Q: What surface does this minibinder cover on its target, an HTH cro/C1-type domain-containing protein from Actinomycetes?

Target: MEDHKIVQRNLALQREWYGEPLGDRVRRLVVAFNVSQAQLAEVLGISAPMLSQVMSGRRAKIGNPAVLARMIMLERKVLTPDVATGAPEALQRALDEVRDSKPTVSRDSLPVNGADDETALLPYLRRIADRRELFQAADVLGEDFPALADLLRRAGRAR

Starting binder: SMKELFAEMAQQLLAAKNPKLFVLAARIFMPLFTHYSRKAGLSDELDDLLFDNEDAYKLLKEVDPDNVSKEEFKTLKSFQQNVYNFTEEYFN

Here is the predicted structure of the unmutated complex.
Amino acid sequence: MEDHKIVQRNLALQREWYGEPLGDRVRRLVVAFNVSQAQLAEVLGISAPMLSQVMSGRRAKIGNPAVLARMIMLERKVLTPDVATGAPEALQRALDEVRDSKPTVSRDSLPVNGADDETALLPYLRRIADRRELFQAADVLGEDFPALADLLRRAGRAR
Amino acid sequence: SMKELFAEMAQQLLAAKNPKLFVLAARIFMPLFTHYSRKAGLSDELDDLLFDNEDAYKLLKEVDPDNVSKEEFKTLKSFQQNVYNFTEEYFN
């Protein structure tokens, strides 16, 4: 089965990128905070199915960097005296603090300027539809979807 | 900016009350949104979104625009809410 080889490759990538399989990190947090996997997913800001896929190795990487940041926040909190004792109120306070956090992710790492102009989309639109099709779709979308209609008309007009 | 335009298009989808026009518009919007997101370097974030909403996106592609149930429309609007939230997180 090629699926088993894919999982082993993904787990190996996780060891390279994150130091160990992400499932091992997640399982320690589930135990340390005495919560279900679904509750932990909610705290991290990731869906339970996505967390399960990452834990199993069916996916290699967490796409949302805020999720990884929240995981690291929880791992650091495990080292604090309050959480290390396992006191239920301290555990819940730590979970609430992380859930409500807005961890900063660097926006400078995103290719924002390259994505801000029409050159990202207009060639794509012209490749999948001709000028007549673009104007006809814009007319159907009309007043209900003016922003989308405008984009389609610009693709039909642009050289 | 294109980021602002995609957020506006997503908001217009959320405001839509006509299920047929909503499905037709969303079918045009989603390929544009995914293409732009990948060009913007957000491929991993986009893949997470699409995975989390896999069943709803399949429904969007397969539903008959002339026969959208209230439950299907609610499911598709919830998906578009997640798309709108994506634009707020990454495009603003």

A: The binder's first two helices cover a largely hydrophobic patch that includes target Leu121, Tyr124, Phe145, Leu148 and Leu151. Its third helix reaches a more polar area around target Arg59 and Lys61. All structures and binding outcomes here are computed, with no experimental measurement behind them.

Q: Taking that binder as the baseline, can you tell me whether serine in place of its Asn92 damages the interface?

A: No, predicted binding holds. Asn92 ends the binder chain and only grazes target Arg107, so there may be little to lose, although the variant's pose is uncertain. The baseline stays.

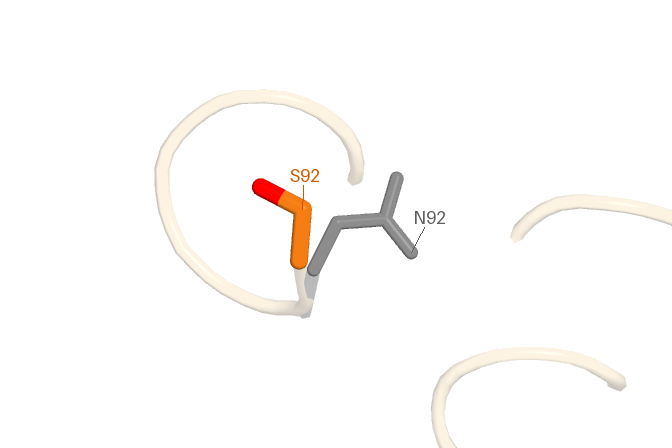
Serine (orange) in place of Asn92 (gray), with no target residue (blue in other close-ups) near enough to draw. Each close-up shows one of several predicted models, with close polar atoms joined by dashes; the description keeps to bonds found in a majority of the models.

Q: Aspartates in place of Ser78 and Asn85 would impair recognition of the target. True?

A: Not true; recognition is predicted to improve, and this variant becomes the baseline. Neither fourth-helix position holds a steady target contact before or after, while binder Tyr90 gains one with target Asn64. The benefit may be indirect, and neither mutation can be credited alone.

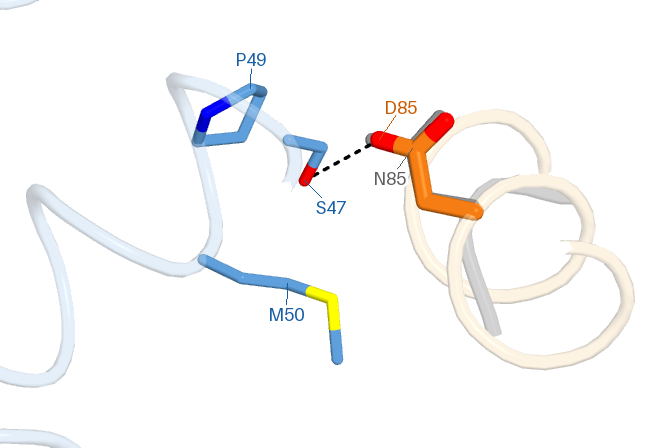
Aspartate in place of Asn85, with target Ser47, Pro49 and Met50.

Q: Do methionine in place of Asp44 and proline in place of Tyr90 make the binder less effective?

A: Yes, far less effective in the prediction, so both are dropped. Third-helix Asp44 forms a salt bridge with target Lys61, while Tyr90 hydrogen-bonds to the backbone of target Gly63 and rests against Asn64. The variant has no reliable pose. Methionine removes the charge and proline may distort the fourth helix; either could be responsible.

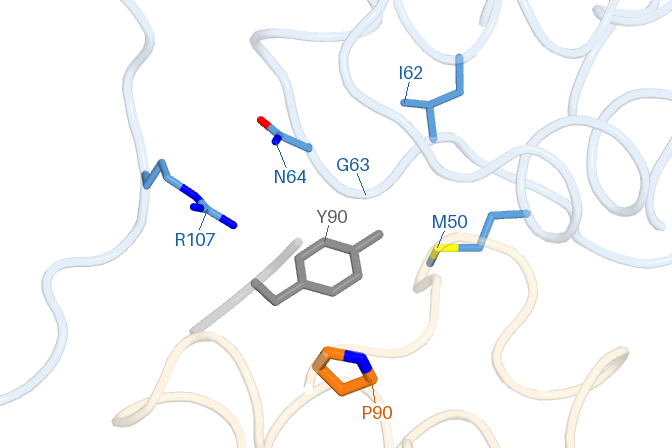
Proline in place of Tyr90, with target Gly63 and Asn64.

Q: Do tyrosine in place of Ile28 and methionine in place of Lys39 damage the interface?

A: No, binding is expected to benefit, and both second-helix mutations join the baseline. Tyrosine keeps isoleucine's contacts with target Leu148 and Leu152 and also reaches Ala137. Methionine settles against target Ala120, which lysine only brushes, and binder Glu45 gains contact with target Gly63. Fuller nonpolar packing plausibly helps, though each mutation's share is unknown.

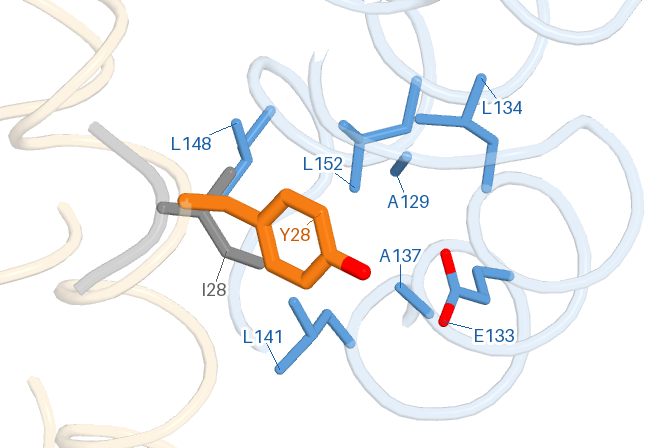
Tyrosine in place of Ile28, with target Ala137, Leu148 and Leu152.

Q: Leucine in place of Phe22 and methionine in place of Phe51 would impair recognition. True?

A: True, predicted recognition is impaired, and the baseline stands. Either residue at second-helix position 22 just skims target Phe145, and neither at third-helix position 51 now has a steady contact. Binder Leu21 even gains contact with target Phe145, so the contacts don't explain the loss.

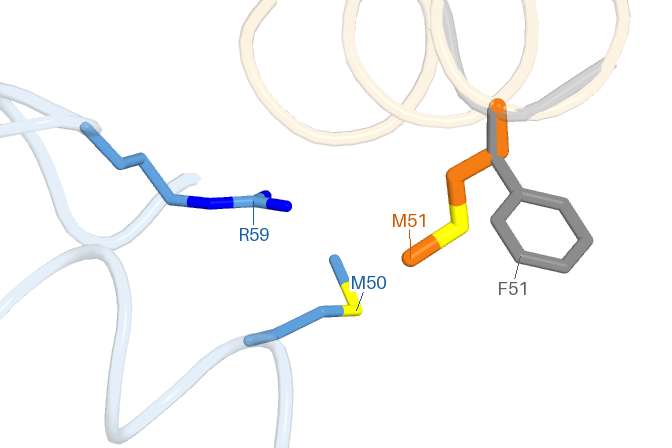
Methionine in place of Phe51, with target Met50 and Arg59.

Q: Does lysine in place of Pro31 render the binder less effective?

A: No, it is predicted to be far more effective, making this the baseline. Proline touches target Tyr124; lysine lies against both Tyr124 and Ile128. Its long hydrocarbon stem may suit that surface, and removing proline may steady the second helix. The gain comes even though binder Leu42 loses contact with target Arg107, and binder Asp44 loses its salt bridge to target Lys61.

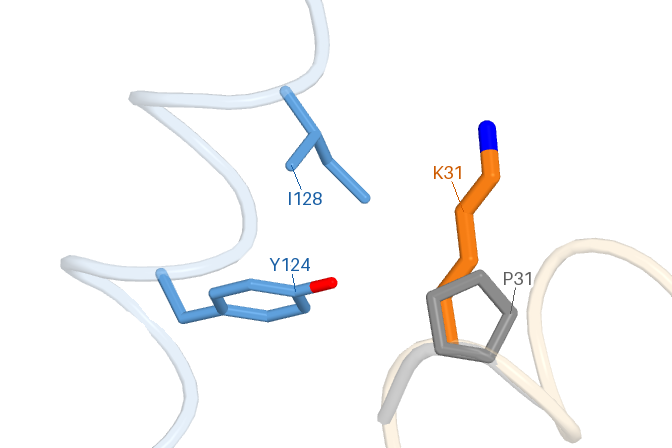
Lysine in place of Pro31, with target Tyr124 and Ile128.

Q: Can you tell me whether leucine in place of Asp44 harms the interface?

A: Yes, modelled binding suffers greatly, with no dependable pose, so aspartate stays. Asp44 has no steady target partner in this baseline, so a broken salt bridge cannot be the explanation. It may instead support the binder's third helix.

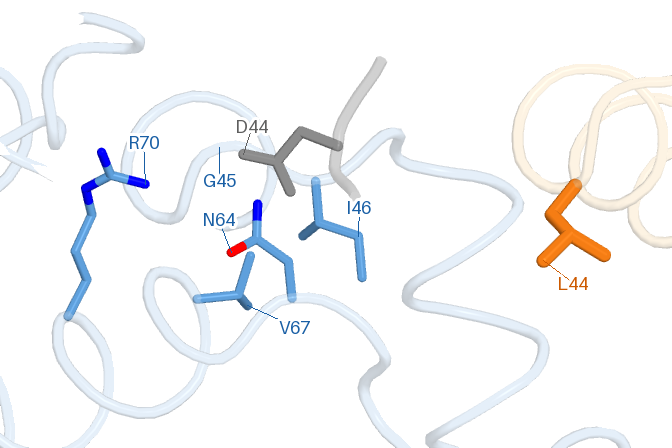
Leucine in place of Asp44, with target Ile46, Val67 and Arg70.

Q: Isoleucine in place of Leu13 and histidine in place of Gly41 would impair recognition. True?

A: True, predicted recognition falls sharply, and neither is kept. First-helix position 13 still meets target Phe145, and loop position 41 has no steady partner either way. But the pose shifts: binder Leu21 trades target Leu141 for Phe145, binder Met39 picks up target Ala120, and binder Leu5 loses target Glu118. Isoleucine's branching near the backbone or the loss of glycine's flexibility could be the cause.

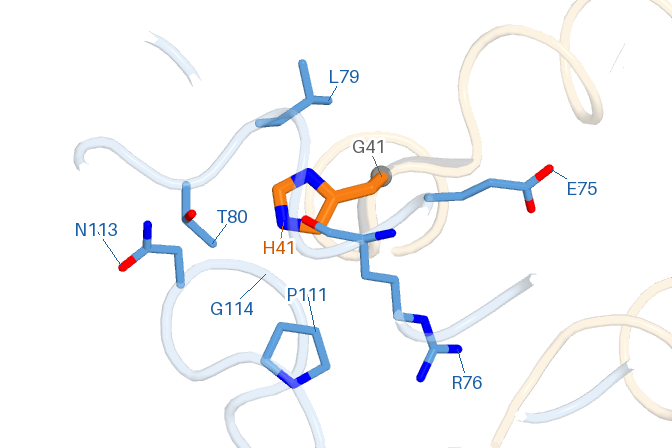
Histidine in place of Gly41, with target Arg76, Leu79 and Pro111.

Q: Does tyrosine in place of Phe51 make the binder less effective?

A: No, it is predicted to be about equally effective. Neither ring engages the target consistently, which may be why the added hydroxyl matters little. The baseline keeps phenylalanine.

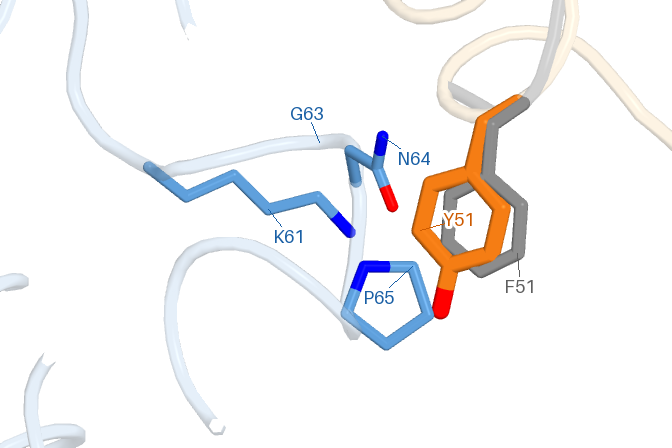
Tyrosine in place of Phe51, with target Lys61, Gly63 and Asn64.

Q: Does asparagine in place of Asp47 damage the interface?

A: Yes, computed binding suffers badly, so aspartate remains. Neither residue makes a steady target contact from this third-helix position. Elsewhere, binder Met2 and Leu5 lose target Glu118, while binder His35 gains a hydrogen bond to the backbone of target Ala120. The effect seems indirect.

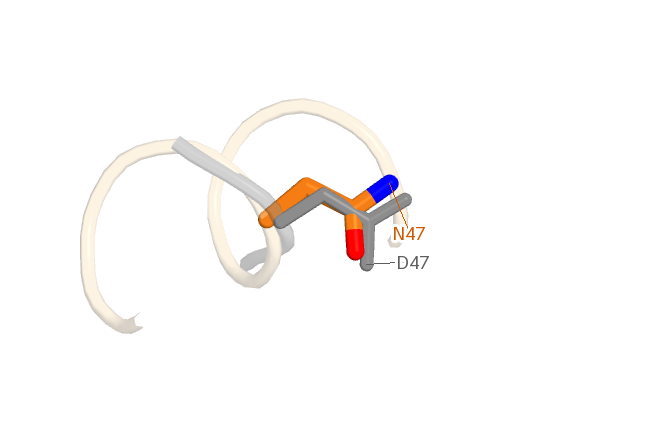
Asparagine in place of Asp47, with no target residue near enough to draw.

Q: Phenylalanine in place of Ala26 would impair recognition. True?

A: True, recognition is expected to be much poorer, and the baseline is unchanged. Ala26 has no steady target contact, and the variant cannot be placed confidently. A bulky ring on the second helix might crowd the binder's own fold.

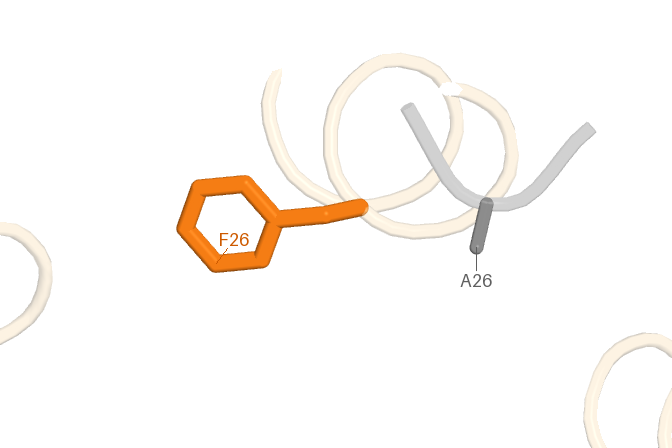
Phenylalanine in place of Ala26, with no target residue near enough to draw.

Q: Do isoleucine in place of Leu13 and glutamate in place of Asp44 render the binder less effective?

A: Yes, far less by prediction, so neither carries forward. In the baseline, Leu13 touches target Phe145 and Asp44 lacks a steady partner; the variant's pose is unresolved. Both mutations preserve chemistry while altering shape, but their effects cannot be separated.

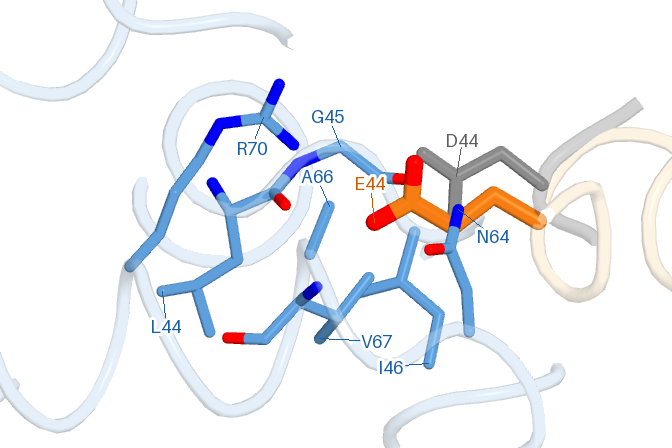
Glutamate in place of Asp44, with target Ile46, Asn64 and Arg70.

Q: Can you say whether methionines in place of Leu5 and Asp47 damage the interface?

A: No, predicted binding holds, and the baseline stays. At first-helix position 5, methionine meets target Glu118 and Leu151 as the similarly nonpolar leucine does. Position 47 still has no steady contact. Its charge disappears here too, so charge loss alone seems a poor explanation for the asparagine result.

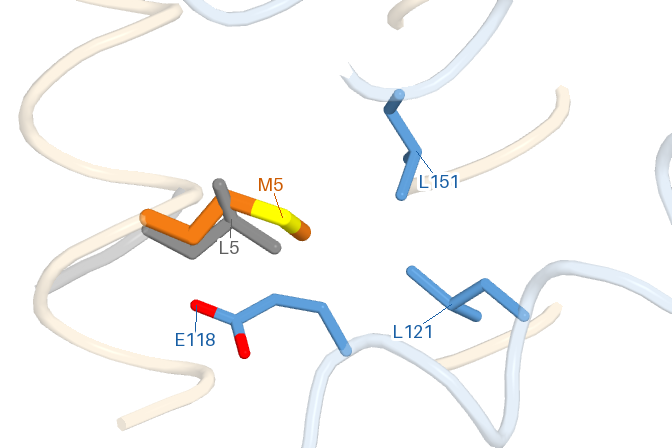
Methionine in place of Leu5, with target Glu118, Leu121 and Leu151.

Q: Valine in place of Met9 and tryptophan in place of Leu21 would impair recognition. True?

A: True, modelled recognition is severely impaired, with no trustworthy pose, and both are discarded. First-helix Met9 nestles against target Ala147, Leu148 and Leu151, and second-helix Leu21 against target Leu141. Valine may be too short, tryptophan too bulky, or both.

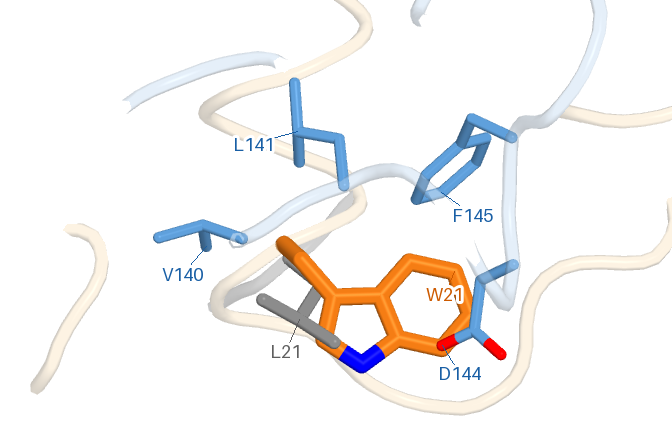
Tryptophan in place of Leu21, with target Val140, Leu141 and Phe145.

Q: Does phenylalanine in place of Met39 make the binder less effective?

A: Yes, it is predicted to be much less effective, so methionine stays. Met39 has no steady target contact in this baseline and the variant's placement is uncertain, so contacts offer no explanation.

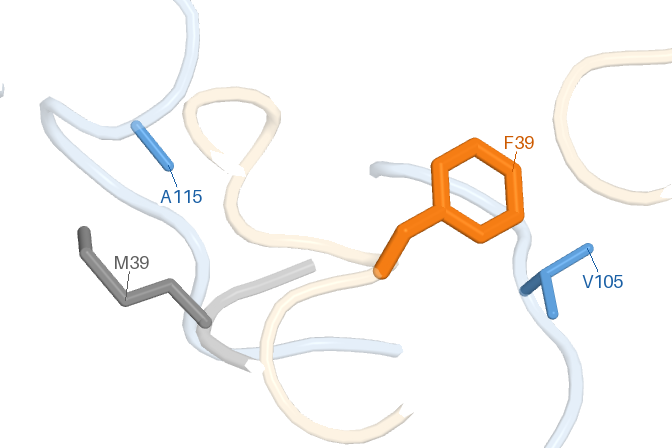
Phenylalanine in place of Met39, with target Val105 and Ala115.

Q: Which design comes out best?

A: The one with tyrosine in place of Ile28, lysine in place of Pro31, methionine in place of Lys39, and aspartates in place of Ser78 and Asn85. It is predicted to bind far better than the start, with a confidently modelled interface.

Its sequence: SMKELFAEMAQQLLAAKNPKLFVLAARYFMKLFTHYSRMAGLSDELDDLLFDNEDAYKLLKEVDPDNVSKEEFKTLKDFQQNVYDFTEEYFN

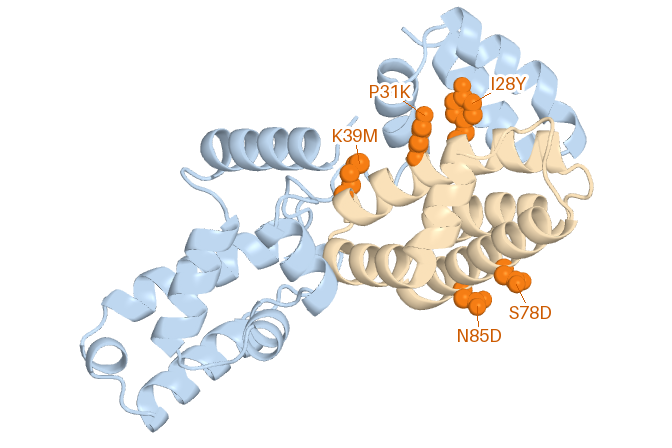
The final complex, with the target pale blue, the binder pale orange and the mutated side chains as orange spheres.

Q: What does this target want from a binder?

A: The predictions favor two helices covering its hydrophobic patch. On the first, nonpolar Met2, Leu5, Phe6, Met9 and Leu13 cover target Leu121, Phe145, Leu148 and Leu151, while binder Gln12 hydrogen-bonds to the backbone of target Ala147. On the second, aliphatic Leu21 and small Ala25 meet target Leu141, and the binder's large aromatic Tyr28 spans target Ala137, Leu148 and Leu152. Binder Lys31, Leu32 and His35 gather around target Tyr124, with long, helix-friendly lysine strongly preferred to proline.

They disfavor phenylalanine at binder positions 26 and 39, leucine at 44 and asparagine at 47, although none of these positions steadily touches the target in the final design. Paired mutations also suggest, less directly, leaving binder Met9, Leu13, Leu21 and Gly41 alone.